# Designing a minibinder against a rhodanese-like protein

The target is a rhodanese-like domain-containing protein from Thermoleophilia.

Target sequence: MDTVTQTDIAQAHFANRLAVETDVADVAATLTTHEDDFVLLDVRSRTSYDAGHLPGAVRLHHSEITKESVASLPEGLVIAYCWGPACNGACKAALRLAELGRPVKEMLGGFDHWVRDGHPVETSS

Starting binder sequence: SLFGLSERVIYEFEFIISILAKVYEKKGYKKLTKKEFDELLYQIAKYAAENPEKDDYGFVPDMFEEFVKKIQ

The predicted pose of the binder on its target:
């Protein structure tokens, strides 16, 4: 194996971030034009989802991601989100989805930033 | 910092509690007093510091629900 420089590591890291991360503003804009172009995946608990989630989001807790559960999701790119910037659940979900071959991005900022930016919220009750 | 947790983590817990409190008030649960809110936040932060591997914060809604049912 040839030497890997610090700049090689940085280049790969930031290229990957640009490829597999999105944010609240991008998702909100896409929802107004392409509501069924991707799958919004809420990877939080049922209680959290019921208390408020992104419009049209389906729930699948990151610990419940399997080949079978993913097959039950609508087709297309999955955009996964969790509670907020301090929560690693969406990253865990995105990793598992990618390992199963499912195209995926993480929505940075999660439900926290979605609410703070004033975007619509659905509830289950 | 409470139990050595970053301010961002504490803020996230406060946010989660506030969202759930609003929902449970609509379900007829009593509104949390500031003392009760602070007590719950303290318990959650302590648990988080003792369980750093549980970083999806799934325990926060569970602890919230248990707490509000207990104080009714």
């Amino acid at each position: 194996m040839d030497t890997v420089t610090q700049t090689d590591i940085a280049q790969a890291h930031f290229a990957n971030r640009l490829a597999v991360e999105t944010d609240v503003a991008d998702v909100a804009a896409t929802l107004t034009t392409h509501e069924d172009d991707f799958v919004l995946l809420d990877v939080r608990s049922r209680t959290s989802y019921d208390a408020g989630h992104l419009p049209g989001a389906v729930r699948l807790h990151h610990s419940e991601i399997t080949k079978e559960s993913v097959a039950s999701l609508p087709e297309g790119l999955v955009i996964a989100y969790c509670w907020g910037p301090a929560c690693n659940g969406a990253c865990k979900a995105a990793l598992r989805l990618a390992e199963l071959g499912r195209p995926v991005k993480e929505m940075l900022g999660g439900f926290d930033h979605w609410v703070r930016d004033g975007h619509p919220v659905e509830t289950s009750s | 910092s409470l139990f050595g947790l970053s301010e961002r983590v504490i803020y996230e817990f406060e946010f989660i509690i506030s969202i759930l409190a609003k929902v449970y008030e609509k379900k007829g649960y009593k509104k949390l007093t500031k003392k009760e809110f602070d007590e719950l936040l303290y318990q959650i932060a302590k648990y988080a510091a003792e369980n750093p591997e549980k970083d999806d914060y799934g325990f926060v809604p569970d602890m919230f629900e248990e707490f509000v049912k207990k104080i009714q």

All structures and binding effects here are model predictions, not experimental findings.

## Step 1: E12D and D55G

Does a binder with E12D and D55G at least match the starting design, our first running best? No, it is predicted to fall far short.

The binder's E12, in helix 1, hydrogen-bonds to the backbone of target G84. Its loop residue D55 hydrogen-bonds to target N88 and forms a salt bridge with K92. Aspartate shortens the first side chain and glycine removes the second. The variant has no reliable placement on the target, and either change could be responsible.

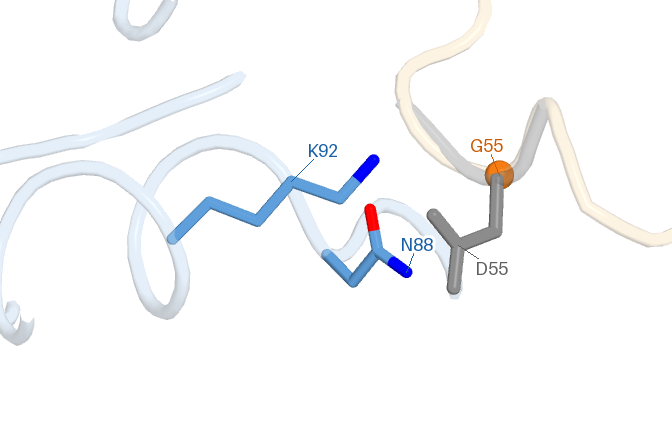
D55G near target N88 and K92, with the old side chain in gray, the new residue in orange and target residues in blue. Only one of the repeated predictions is pictured each time, with dashes for its possible hydrogen bonds; the discussion ignores those that don't recur across predictions.

## Step 2: E12R and E65D

Is the variant with E12R and E65D worse at binding than the running best? Yes, it is predicted to be much worse.

The binder's E12 lies near the like charge of target D112, so a positive arginine might seem attractive, but it is also bulkier. E65, in helix 3, only grazes target T47. No convincing complex emerges to show which change does the harm.

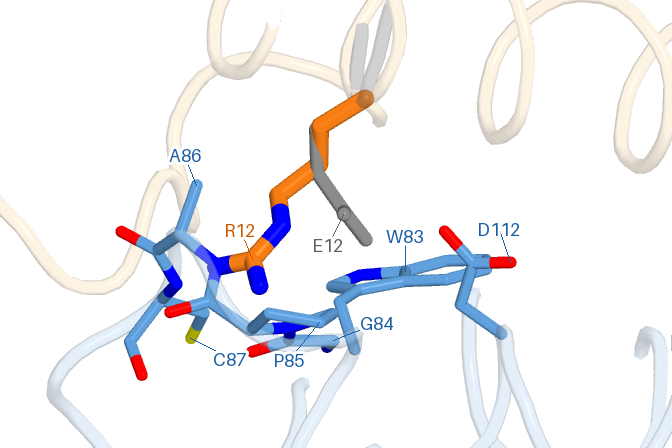
E12R laid onto the earlier design's pose, near target W83 to C87 and D112.

## Step 3: E12L

Could E12L alone boost affinity for the target? No, predicted binding drops sharply.

Leucine removes the charge beside target D112, but it cannot hydrogen-bond to G84. The binding mode becomes uncertain, which suggests that the starting design depends on that bond to hold its position.

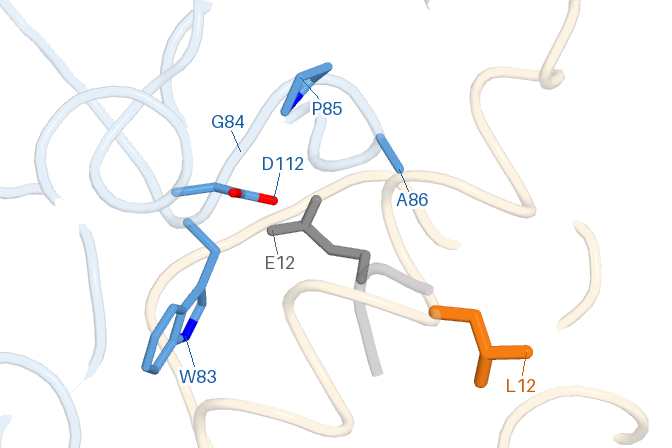
E12L laid onto the earlier design's pose, near target W83 to A86 and D112.

## Step 4: E53L and D55E

Do E53L and D55E together compromise binding? Yes, severely, according to the prediction.

Both lie in the binder's loop, where E53 brushes target K92 and D55 pairs with it. Leucine removes a nearby negative charge, while glutamate moves the paired charge farther from the backbone. Either might disturb the loop's fit, but there is no dependable pose to inspect.

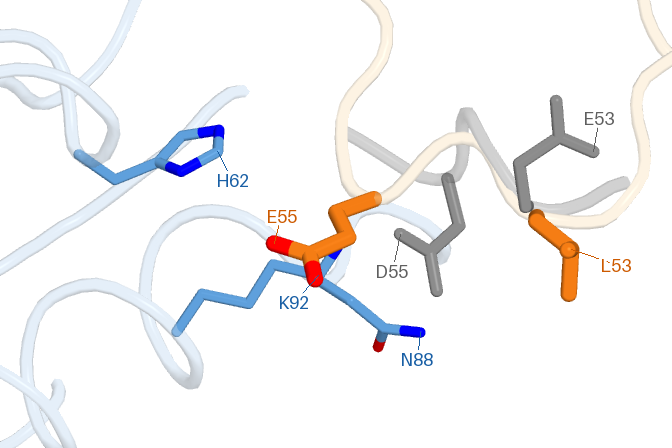
D55E and E53L laid onto the earlier design's pose, near target H62, N88 and K92.

## Step 5: E12L and G58D

Compared with the running best, does the version with E12L and G58D bind better? Yes, predicted binding improves, and both changes are carried forward.

The binder's G58, in helix 3, has no lasting target contact, whereas D58 hydrogen-bonds to target H61. L12 gives up the bond to G84 and rests against target W83, A86 and D112. Elsewhere, binder R8 gains contact with A86, I19 leaves W83, and Y57 loses its hydrogen bond to the A86 backbone.

Since E12L alone fares badly in step 3, G58D makes the difference here. Its new bond plausibly replaces the lost anchor, although G58D is never tested alone.

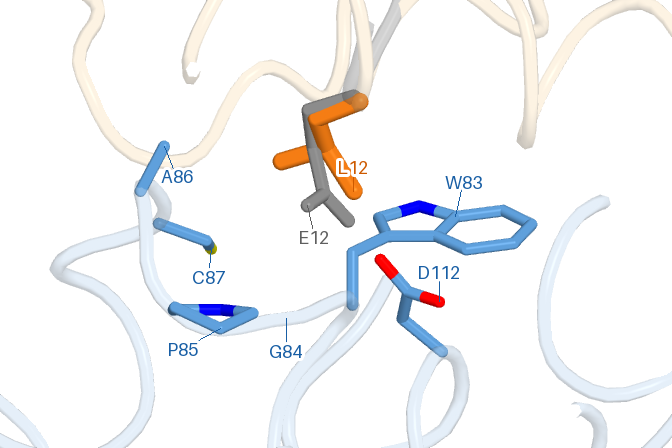
E12L beside target W83 to C87 and D112.

## Step 6: F15Q and E53I

Does the variant with F15Q and E53I clear the bar set by the running best? No, it misses by a wide margin in the prediction.

The binder's F15, in helix 1, nestles among target W83, F111, D112 and V115. Polar glutamine is a poor match for this largely hydrophobic patch, and the variant finds no clear docking position. F15Q is the likelier cause, since E53 has only a glancing contact with target K92, but the changes are not separated.

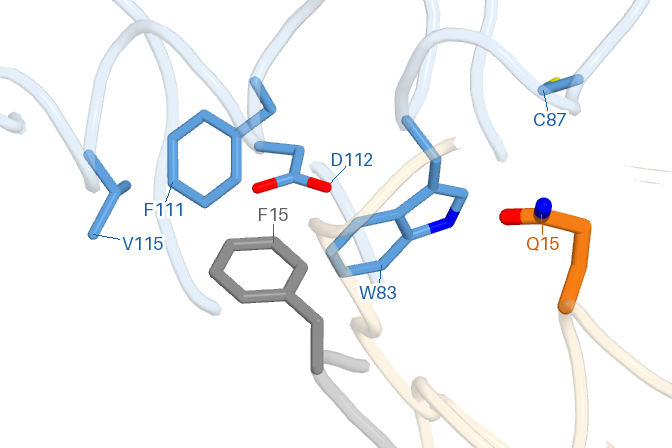
F15Q laid onto the earlier design's pose, near target W83, F111, D112 and V115.

## Step 7: D55H and D56S

Is a binder carrying D55H and D56S weaker than the running best? Yes, it is computed to be far weaker.

Histidine cannot reproduce the salt bridge from binder D55 to target K92, and serine may be too short to keep the hydrogen bond from D56 to target H62. With both loop acids gone, the complex cannot be modelled reliably.

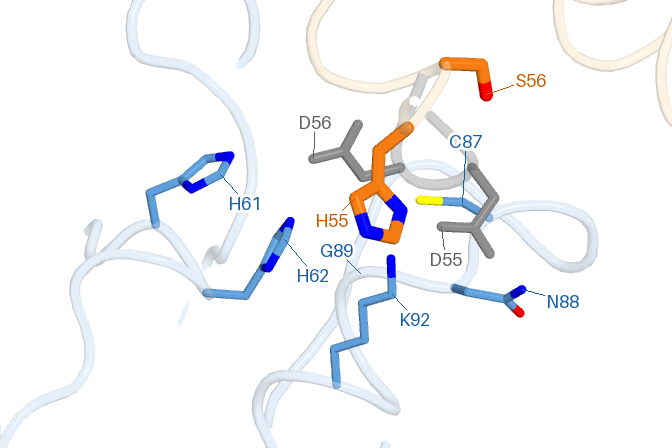
D55H and D56S laid onto the earlier design's pose, near target H61, H62, N88 and K92.

## Step 8: D55E and P61T

Could D55E with P61T strengthen binding? No, the pair is expected to reduce it.

The binder's E55 keeps its backbone hydrogen bond and packing with target N88, but loses the side-chain bond to N88 and the salt bridge to K92. In helix 3, T61 retains proline's contact with target T47 and adds a hydrogen bond to S48, while binder E65 now bonds to T47.

These gains apparently do not compensate. The lost contacts suggest that length matters at position 55 as well as charge, though removing the proline may also cost something.

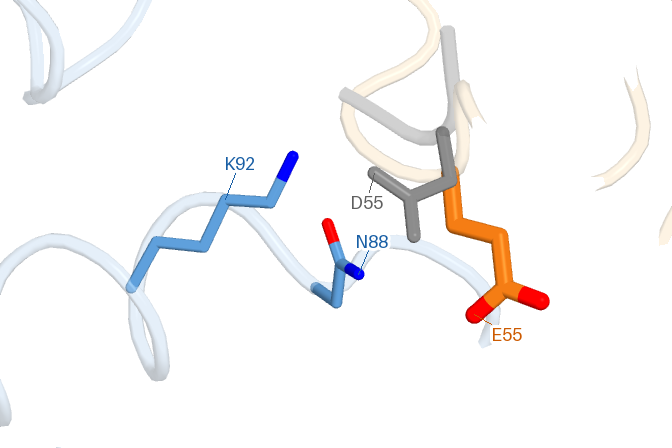
D55E beside target N88 and K92.

## Step 9: F13I and Y57F

Do F13I and Y57F impair binding? They don't; they are predicted to strengthen it, and both join the running best.

Binder position 13, in helix 1, makes no persistent target contact with either side chain. In the loop, F57 lies against target A86 and C87 just as tyrosine does. The tyrosine's hydrogen bond disappears in step 5, so its hydroxyl may be dispensable. Still, the unchanged contacts neither explain the gain nor assign it to one change.

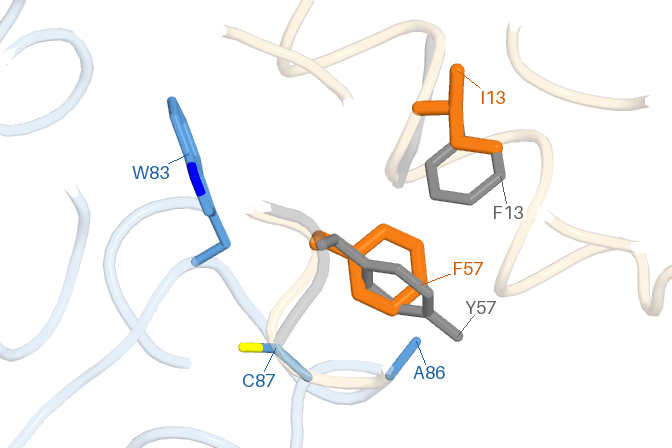
Y57F and F13I, with target W83, A86 and C87.

## Step 10: F15M

Does the F15M version improve on the running best? No, modelled binding declines steeply.

The binder adopts a different pose. M15 still touches target W83 and D112, but trades F111 and V115 for G84 and P85. Methionine is hydrophobic but flexible, so the result suggests that this patch also needs the broad, rigid shape of a ring.

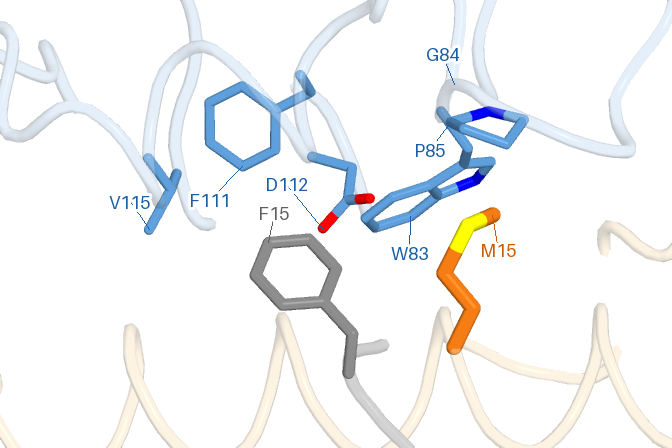
F15M among target W83, G84, P85, F111, D112 and V115.

## Step 11: L12F

Is the L12F variant at least as good as the running best? No, its predicted binding is far poorer.

The binder's L12 sits against target W83 and A86. Phenylalanine keeps those contacts and also reaches G84 and C87, so lost contact is not the explanation. The ring may be too bulky to fit comfortably against this target loop.

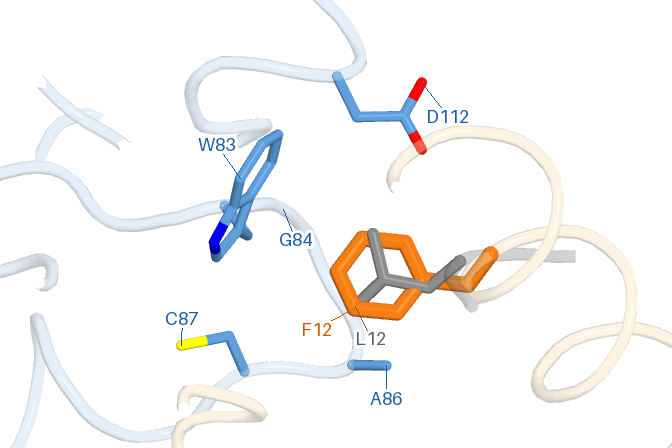
L12F beside target W83, G84, A86, C87 and D112.

## Step 12: L20T

Does L20T leave the binder worse off? Yes, the computed loss is large.

The binder's L20, in helix 1, only skims target T47 and A51, and threonine makes no regular contact. Binder D58 meanwhile gains contacts with target R44 and S45. These shifts hardly explain the loss. Threonine, smaller and less suited to helices, may weaken the binder's own fold.

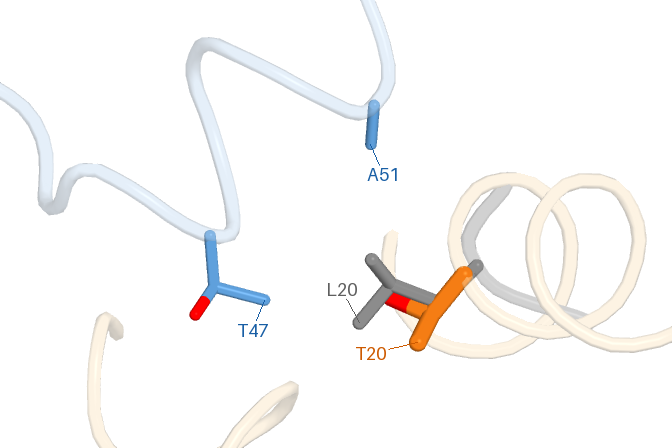
L20T near target T47 and A51.

## Step 13: I19Y

Could I19Y raise affinity? Yes, it is predicted to do so, and it becomes part of the running best.

At position 19 in the binder's helix 1, isoleucine offers only hydrophobic contact, chiefly with target F111. Tyrosine keeps F111, extends to A51 and V115, and hydrogen-bonds to the A51 backbone. It appears to suit a site with a nonpolar surface and a polar partner at its edge. In helix 3, binder D58 also bonds to the backbone of target S45, and P61 meets target W83.

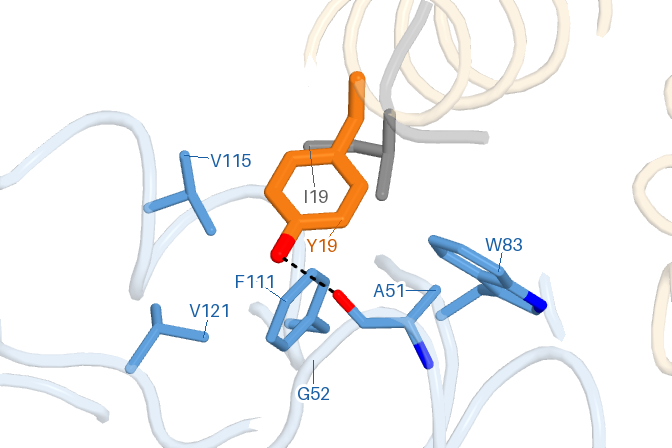
I19Y among target A51, G52, W83, F111, V115 and V121.

## Step 14: F15L and Y19Q

Do F15L and Y19Q undermine binding? Yes, the prediction is much weaker binding.

Both changes remove rings from the binder's helix 1. L15 touches only target D112, losing W83, F111, V115 and R116. Q19 keeps F111 but loses V115 and the bond to A51. Binder Y11 also loses its hydrogen bond and packing with target R116. Neither change is isolated, but the result fits a need for aromatic side chains here.

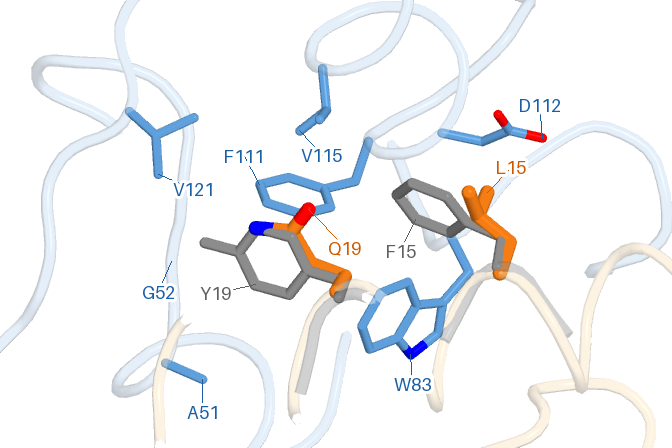
Y19Q and F15L near target A51, W83, F111, D112 and V115.

## Step 15: I16D and D56Q

Does the version with I16D and D56Q outperform the running best? No, expected binding falls heavily.

I16D puts a charge where the binder's helix 1 leans on the ring of target W83. D56Q lengthens and neutralizes the loop side chain that bonds to target H62. Both could be costly, and no trustworthy pose is available to distinguish them.

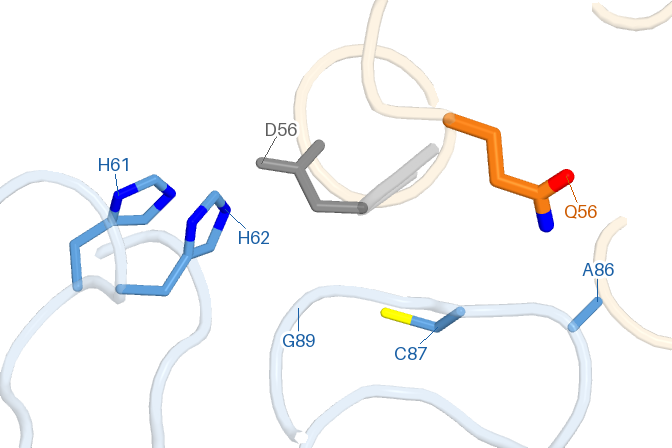
D56Q laid onto the earlier design's pose, near target H61, H62, A86, C87 and G89.

## Step 16: R8L

Does the R8L variant meet the standard of the running best? Yes, its predicted binding is about the same, but without an improvement R8 stays.

The binder's R8, in helix 1, hydrogen-bonds to the backbone of target P85 and touches A86. Leucine loses the bond but lies against both residues, suggesting that nonpolar contact serves about equally well here.

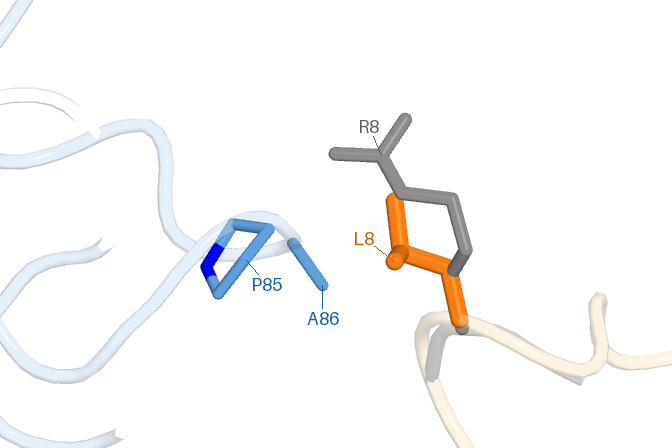
R8L beside target P85 and A86.

## What this target wants from a binder

The best design comes from step 13 and carries E12L, F13I, I19Y, Y57F and G58D. It is predicted to bind far better than the start, with a confidently modelled interface.

Final binder sequence: SLFGLSERVIYLIEFIISYLAKVYEKKGYKKLTKKEFDELLYQIAKYAAENPEKDDFDFVPDMFEEFVKKIQ

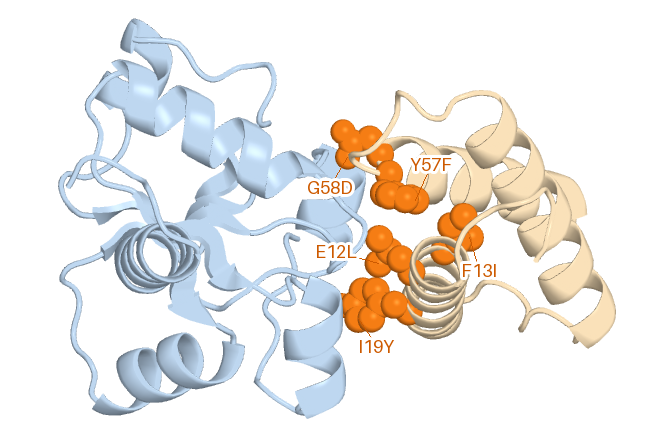
The whole final complex, with the target in pale blue, the binder in pale orange and side chains that differ from the start as orange spheres.

Along the binder's helix 1, the predictions favor a hydrophobic face with rings in particular places. F15 covers target W83, F111 and V115, while Y19 adds packing and a bond to the A51 backbone. The favored design also keeps I16 against W83, V23 against A51 and Y11 bonded to R116. Leucine suits position 12 when D58 is present, and position 8 accepts arginine or leucine.

In the binder's loop and helix 3, they favor short acidic side chains: D55 for target N88 and K92, D56 for H62, and D58 for H61 and the S45 backbone. Between them, F57 supplies a nonpolar ring against target A86 and C87.

The predictions argue against replacing F15, putting phenylalanine at 12, removing E12 without D58 in place, or swapping L20 for threonine despite its slight target contact. Every variant that alters I16, D55 or D56 also fares worse, although each carries a second change, so the case for keeping those residues is less direct.